The target was a bacterial GIY-YIG domain-containing protein, or possibly one domain of it, with this sequence: MNRKKELKEQYRQLKPEMGVFMIRSNRNNKCLIEGTLRLNATINRVKFQLDFGSYPNRELQKEWKEYGEANFTFRILENLEYEKDETKTDYSDELELLQMDWEERMAKQDFEFYMK

The starting design was a helical minibinder of 74 residues: MSEELMKELYEIVKDEFKRLLKIIRSGESSEEPEEEIKELSNEILDGVFYIYNPSKDEIKELVEFMTRKADEEQ

Co-folded model of the target and the binder:
């Protein structure tokens, strides 16, 4: 592990809230859903990326620039609870499944998804 | 935001930040400088947000600090 990676491990918050959040347009029926180990930090990073113009989802980035932050809603959809086994630190599969479940639910309600 | 935290964050992302400054200032580049700027910016933000959850004002303060640090090292 190089020094840069060691510093990141040293400062990592233990057990941040994880789960799935949604970004919903207030101007149309599009949304984006993301599972993450760090809900609060990820939401803030995404907002900063959108304001800066570097967010990878081109369609959402374009609409954010055009309509502005006030036309979008950020909402935590579901927290994922940590297991009691504290040696388990990788929840990527669980978060992906939870994200897919919410994507299916929203599609059944006629939401469309921002496409890369 | 403390100076010590800013120094530690700089150490995490300084290679990416220095490369970003070089592209922005010199116009030297890759084939797609705007895309590389976005990629480097996102790498810097990933590093920072992995450690700390800064406000928008704290990010502005951090960028100013890191710019001074990078300039001192040239």

The site on the target had two main parts. An N-terminal helix supplied R3, L7, K8 and Y11, while another helical stretch supplied N40, A41, N44, R45, F48, Q49, D51 and F52, flanked by loop residues R38, G53, S54 and P56. None of the binders was made or assayed, so all structures and binding effects here are predictions. Each variant was built on the current lead, initially the starting design, and compared with it. Edited positions always belong to the binder.

The first variant combined E to D at position 16 with N to L at position 53. In the binder's first helix, E16 formed a salt bridge with target K4. In the loop after its second helix, N53 rested on target A41 and hydrogen-bonded to target N44. Versus the current lead, this variant was predicted to be a much weaker binder. It could not be placed reliably on the target, so its contacts were unknown. Aspartate has less reach than glutamate and leucine lacks asparagine's amide, so either edit could have been responsible.

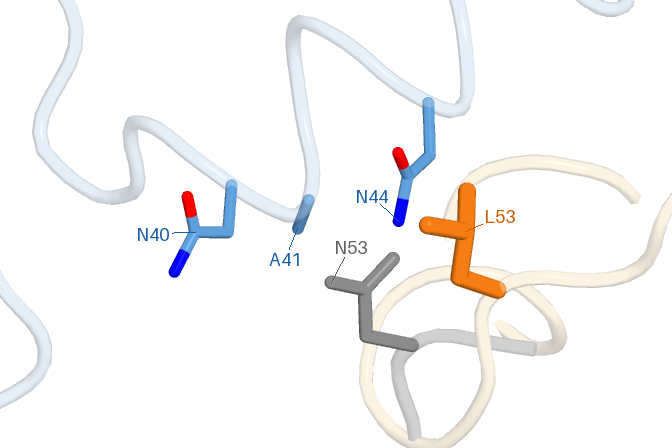
N to L at position 53 beside target N40, A41 and N44, with the old side chain in gray, the new one in orange and target residues in blue. These views use one predicted model apiece and draw its polar contacts as dashes; the text follows the consensus of the predictions, so the two can differ.

The next edit was L to Y at position 45, where the binder's second helix lay against target F48. With this edit, interaction was predicted to be disfavoured, and no dependable bound arrangement emerged. Tyrosine may have been too bulky or too polar for the space that leucine occupied.

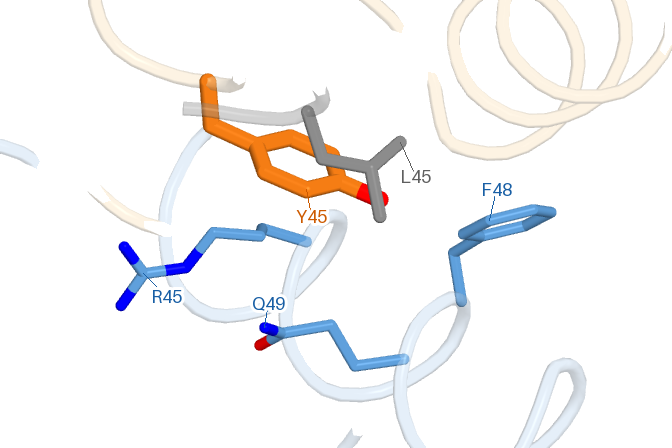
L to Y at position 45, with target R45, F48 and Q49.

N to V at position 53 was then tried alone, replacing the side chain that met target A41 and N44. In the prediction, this variant seemed to bind far less strongly than the current lead. Its placement was uncertain, but the loss suggested that the loop depended on asparagine's particular shape and hydrogen bonding, which a branched, nonpolar valine cannot reproduce.

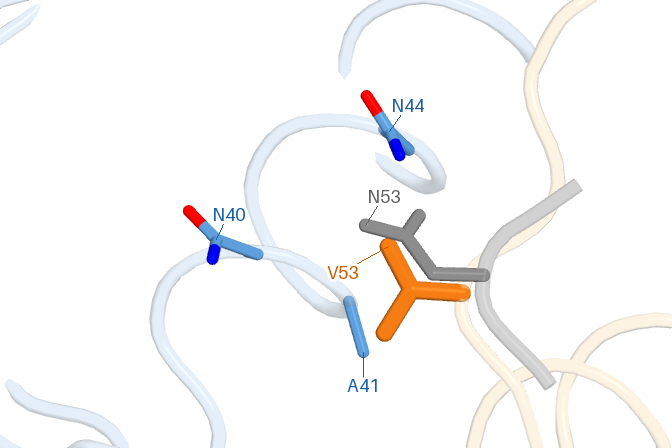
N to V at position 53, with target N40, A41 and N44.

Another variant paired S to E at position 41 with I to V at position 51, both in the second helix. Binder S41 touched target F52, and binder I51 lay against target K8 and Y11. This variant was expected to be much the weaker binder, and its contacts could not be assigned. A charge beside the target's aromatic ring was a plausible cost, although shortening the isoleucine could also have contributed.

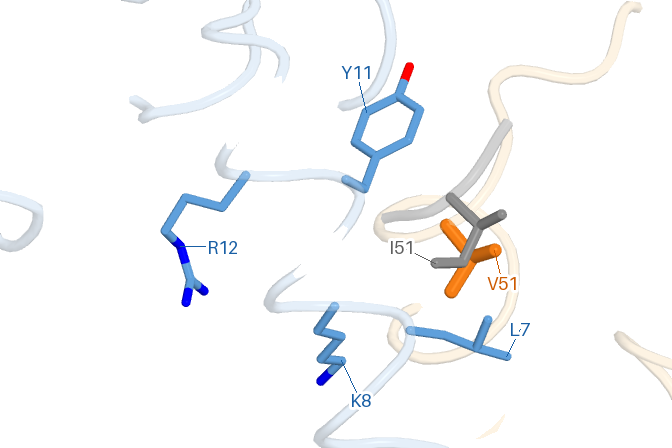
I to V at position 51, with target L7, K8, Y11 and R12.

E to F at position 8 came together with Y to E at position 50. Binder E8, in the first helix, hydrogen-bonded to target Y11, while binder Y50, in the second, leaned on target K8 and hydrogen-bonded to target R12. With these edits, modelled interaction was strongly favoured, and the variant became the current lead. The new F8 nestled against target L7, K8 and Y11. The new E50 formed salt bridges with target K8 and R12, and its backbone hydrogen-bonded to target R38. An uncharged side chain probably suited the first patch and an acid the basic residues nearby, but the two contributions could not be separated.

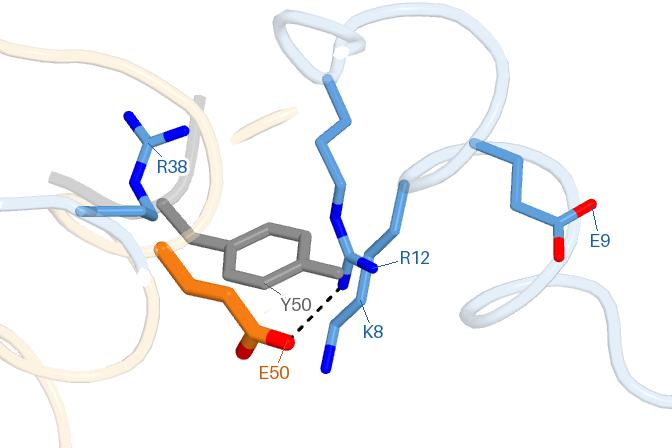
Y to E at position 50, with target K8, E9, R12 and R38.

The following variant carried F to S at position 49 and N to H at position 53. Binder F49 covered target A41, N44 and R45 and made a backbone hydrogen bond to target R38, while binder N53 also met target A41 and N44. Predicted binding was far weaker than for the current lead, with no trustworthy model of the complex. Serine probably gave up the ring's broad packing, and histidine may have fitted poorly in asparagine's place.

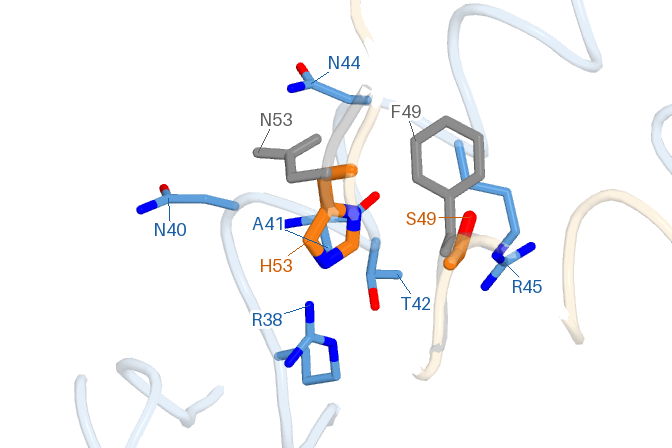
N to H at position 53 and F to S at position 49, laid onto the earlier design's pose, with target R38, N40, A41, T42, N44 and R45.

Next came D to F at position 46 and I to M at position 59. Binder D46, in the second helix, formed a salt bridge with target R45, and binder I59, in the third, touched target F48. The variant was predicted to be the stronger binder, and both edits were carried forward. Binder F46 now lay against target R45, and binder M59 kept the contact with target F48. Elsewhere, binder I37, L45 and F49 gained contacts with target F52, Q49 and F48, respectively. Arginine offers a ring both a flat head and an aliphatic stem, so wider packing may have outweighed the lost salt bridge, though neither edit was tested alone.

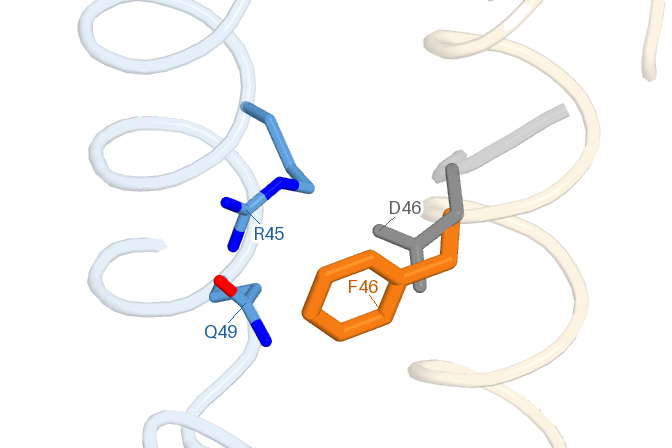
D to F at position 46, with target R45 and Q49.

N to W at position 53 again changed the loop residue facing target A41 and N44. Interaction was computed to be heavily disfavoured, and the binder found no convincing position on the target. The large indole was probably unable to fit where a compact amide had been.

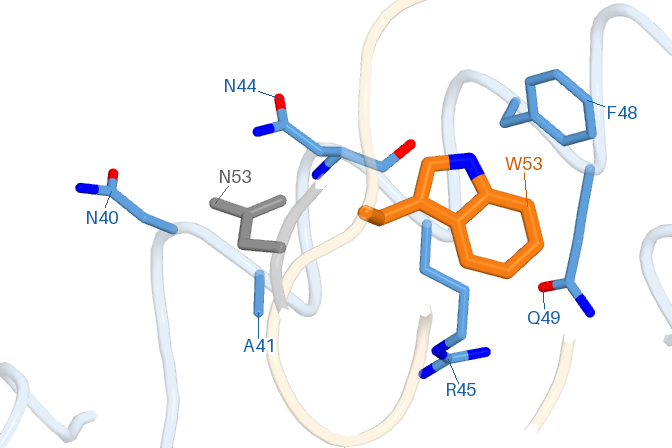
N to W at position 53, with target N40, A41, N44, R45, F48 and Q49.

S to T at position 2 was then combined with N to E at position 53. Binder S2 only grazed target Y11, whereas binder N53 held its hydrogen bond to target N44. This variant appeared in the model to bind far less strongly than the current lead. Binder T2 made no lasting contact. Binder E53 touched target N40 and A41 and hydrogen-bonded to target N44 and the backbone of A41. However, the backbones of binder F49 and P54 lost their hydrogen bonds to target R38 and N44, respectively. The longer, charged side chain may have displaced the surrounding backbone, although the threonine's effect was not isolated.

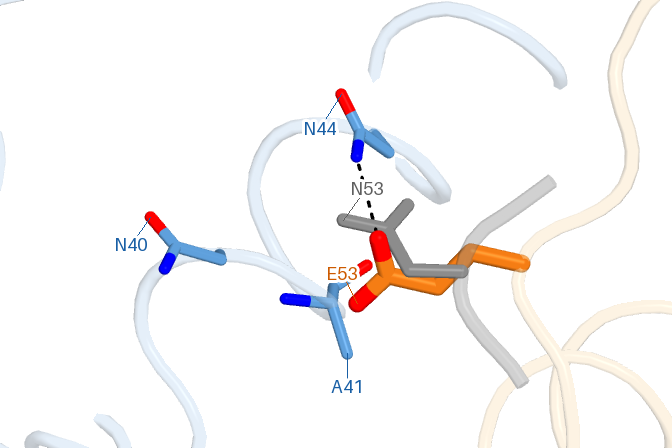
N to E at position 53, with target N40, A41 and N44.

Another pair was L to F at position 5 and E to Y at position 50. Binder L5, in the first helix, rested on target Y11, and binder E50 formed a salt bridge with target K8. Against the current lead, this was predicted to be the weaker binder. The new F5 still met target Y11, and the restored Y50 lay against target K8 and R12. Losing the charge pairing was a likely cost, but the extra bulk at position 5 could also have mattered.

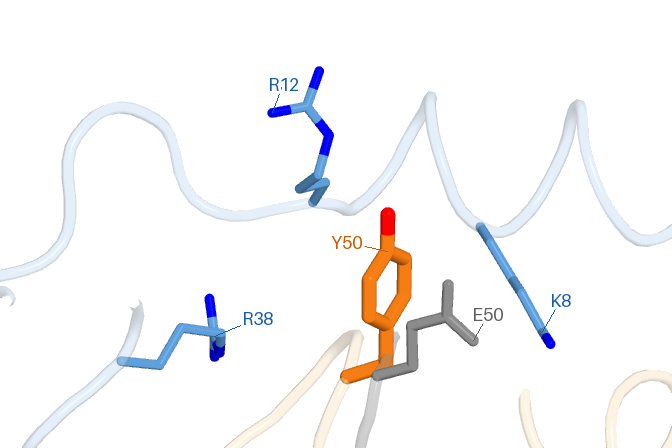
E to Y at position 50, with target K8, R12 and R38.

The first helix then received E to D at position 4 and F to Y at position 8. Binder E4 formed a salt bridge with target R3 and touched target L7, while binder F8 contacted target K4, L7 and K8 in this comparison. Predicted interaction was essentially unaffected, and the current lead stayed. Binder Y8 kept the same neighbours, but the shorter D4 had no stable contact with the target. This suggested that the salt bridge contributed little, unless the tyrosine made up for its loss.

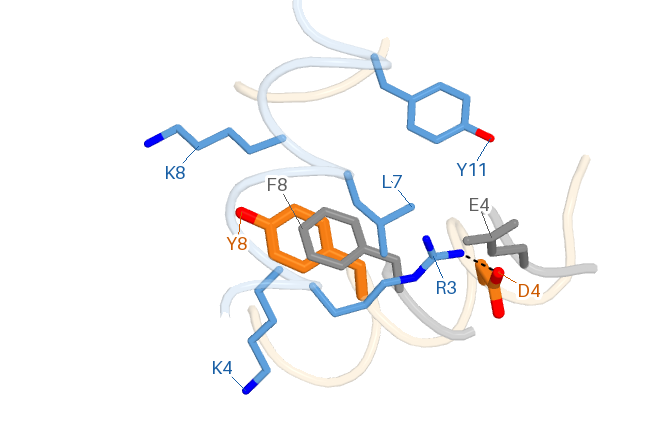
F to Y at position 8 and E to D at position 4, with target R3, K4, L7, K8 and Y11.

S to V at position 41 changed the small polar residue next to target F52. The variant was predicted to bind more strongly than the current lead and replaced it. Binder V41 sat against the same ring, while the backbone of binder P54 lost its hydrogen bond to target N44. Valine's methyl groups probably matched the aromatic surface better than a hydroxyl did, which also fitted the poor result of the variant with glutamate here.

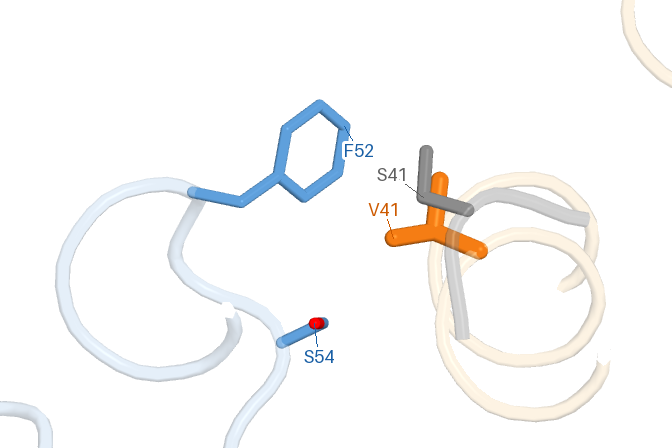
S to V at position 41, with target F52 and S54.

I to L at position 24 was paired with F to M at position 46. Binder I24, in the first helix, had no persistent contact with the target, and binder F46 lay on target R45. The variant was expected to be about as good a binder as the current lead, and it was not adopted. Binder L24 stayed out of the interface, binder M46 met target R45, and binder P54 regained its backbone hydrogen bond to target N44. A sizeable nonpolar side chain seemed sufficient at position 46, with or without a ring.

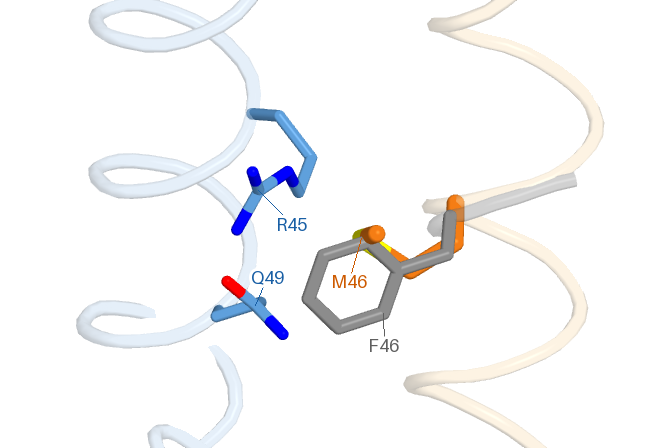
F to M at position 46, with target R45 and Q49.

L to F at position 5 returned alongside N to S at position 42. Binder L5 touched target Y11. Binder N42, in the second helix, fitted against target Q49 and S54 and hydrogen-bonded to both, including the backbone of S54. Modelled interaction was strongly disfavoured. Binder F5 remained on target Y11, and binder S42 kept the bonds to target Q49 and the S54 backbone but lost the packing and the bond to the S54 side chain. Serine was probably too short to complete this network, although the phenylalanine, present in an earlier losing variant too, may have shared the blame.

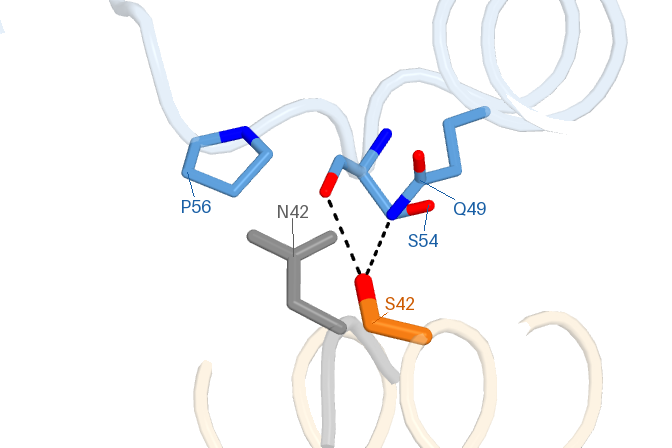
N to S at position 42, with target Q49, S54 and P56.

I to H at position 51 altered a residue that by then only brushed target Y11 and R38. In the prediction, the variant seemed to bind about as strongly as the current lead, which was retained. Binder H51 reached target K8 without evident benefit, suggesting a tolerant position at the edge of the interface.

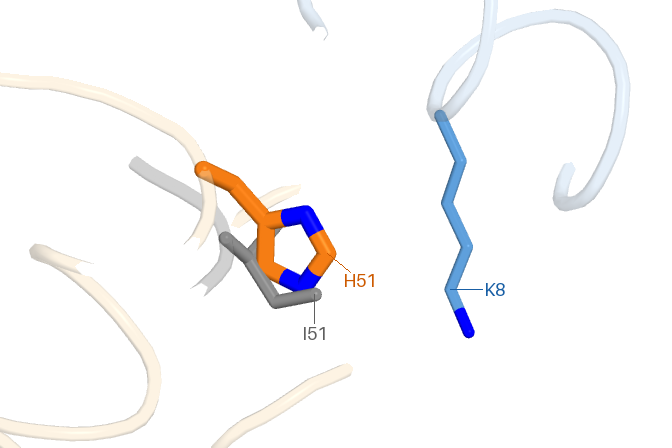
I to H at position 51, with target K8.

F to Q at position 8 replaced a ring that rested on target K8 in the current lead. This variant was predicted to be a comparably good binder, and the edit was not kept. Binder Q8 touched target L7 instead. An aromatic ring therefore seemed unnecessary here, and the earlier gain may have owed more to removing the acid at position 8 or adding one at position 50.

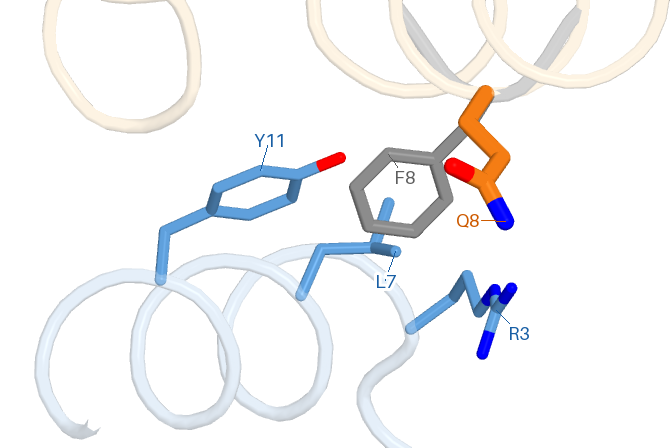
F to Q at position 8, with the old binder laid onto the new pose beside target R3, L7 and Y11.

The best design overall had this sequence: MSEELMKFLYEIVKDEFKRLLKIIRSGESSEEPEEEIKELVNEILFGVFEIYNPSKDEMKELVEFMTRKADEEQ

It carried E to F at position 8, S to V at position 41, D to F at position 46, Y to E at position 50 and I to M at position 59. Its interface was modelled with confidence, and its predicted binding was far better than that of the starting design.

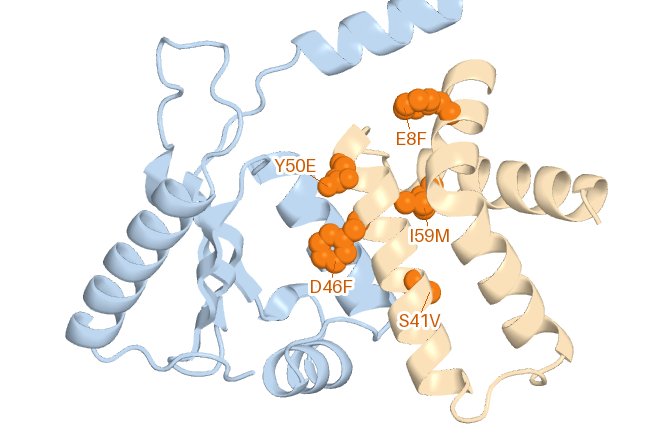
The whole final complex, with the target in pale blue, the binder in pale orange and the side chains that differ from the start as orange spheres.

For this target, the predictions favoured a nonpolar face centred on the binder's second helix. Binder I37 and V41 covered target F52, binder L45 and M59 met target F48, phenylalanine or methionine at position 46 lay on target R45, and binder F49 spanned target A41, N44, R45 and F48. Two asparagines flanked this face, with binder N42 bonding to target Q49 and S54 and binder N53 to target N44. Binder K56 added a salt bridge to target D51, though it was never varied. Near the target's N-terminal helix, the favoured combination was leucine at position 5, an uncharged residue at position 8 and glutamate at position 50, although that glutamate was not among the final model's steady contacts.

The predictions argued most consistently against replacing binder N53, and also against tyrosine at position 45. On the less certain evidence of paired edits, they discouraged glutamate at position 41, serine at position 42 or 49, and phenylalanine at position 5.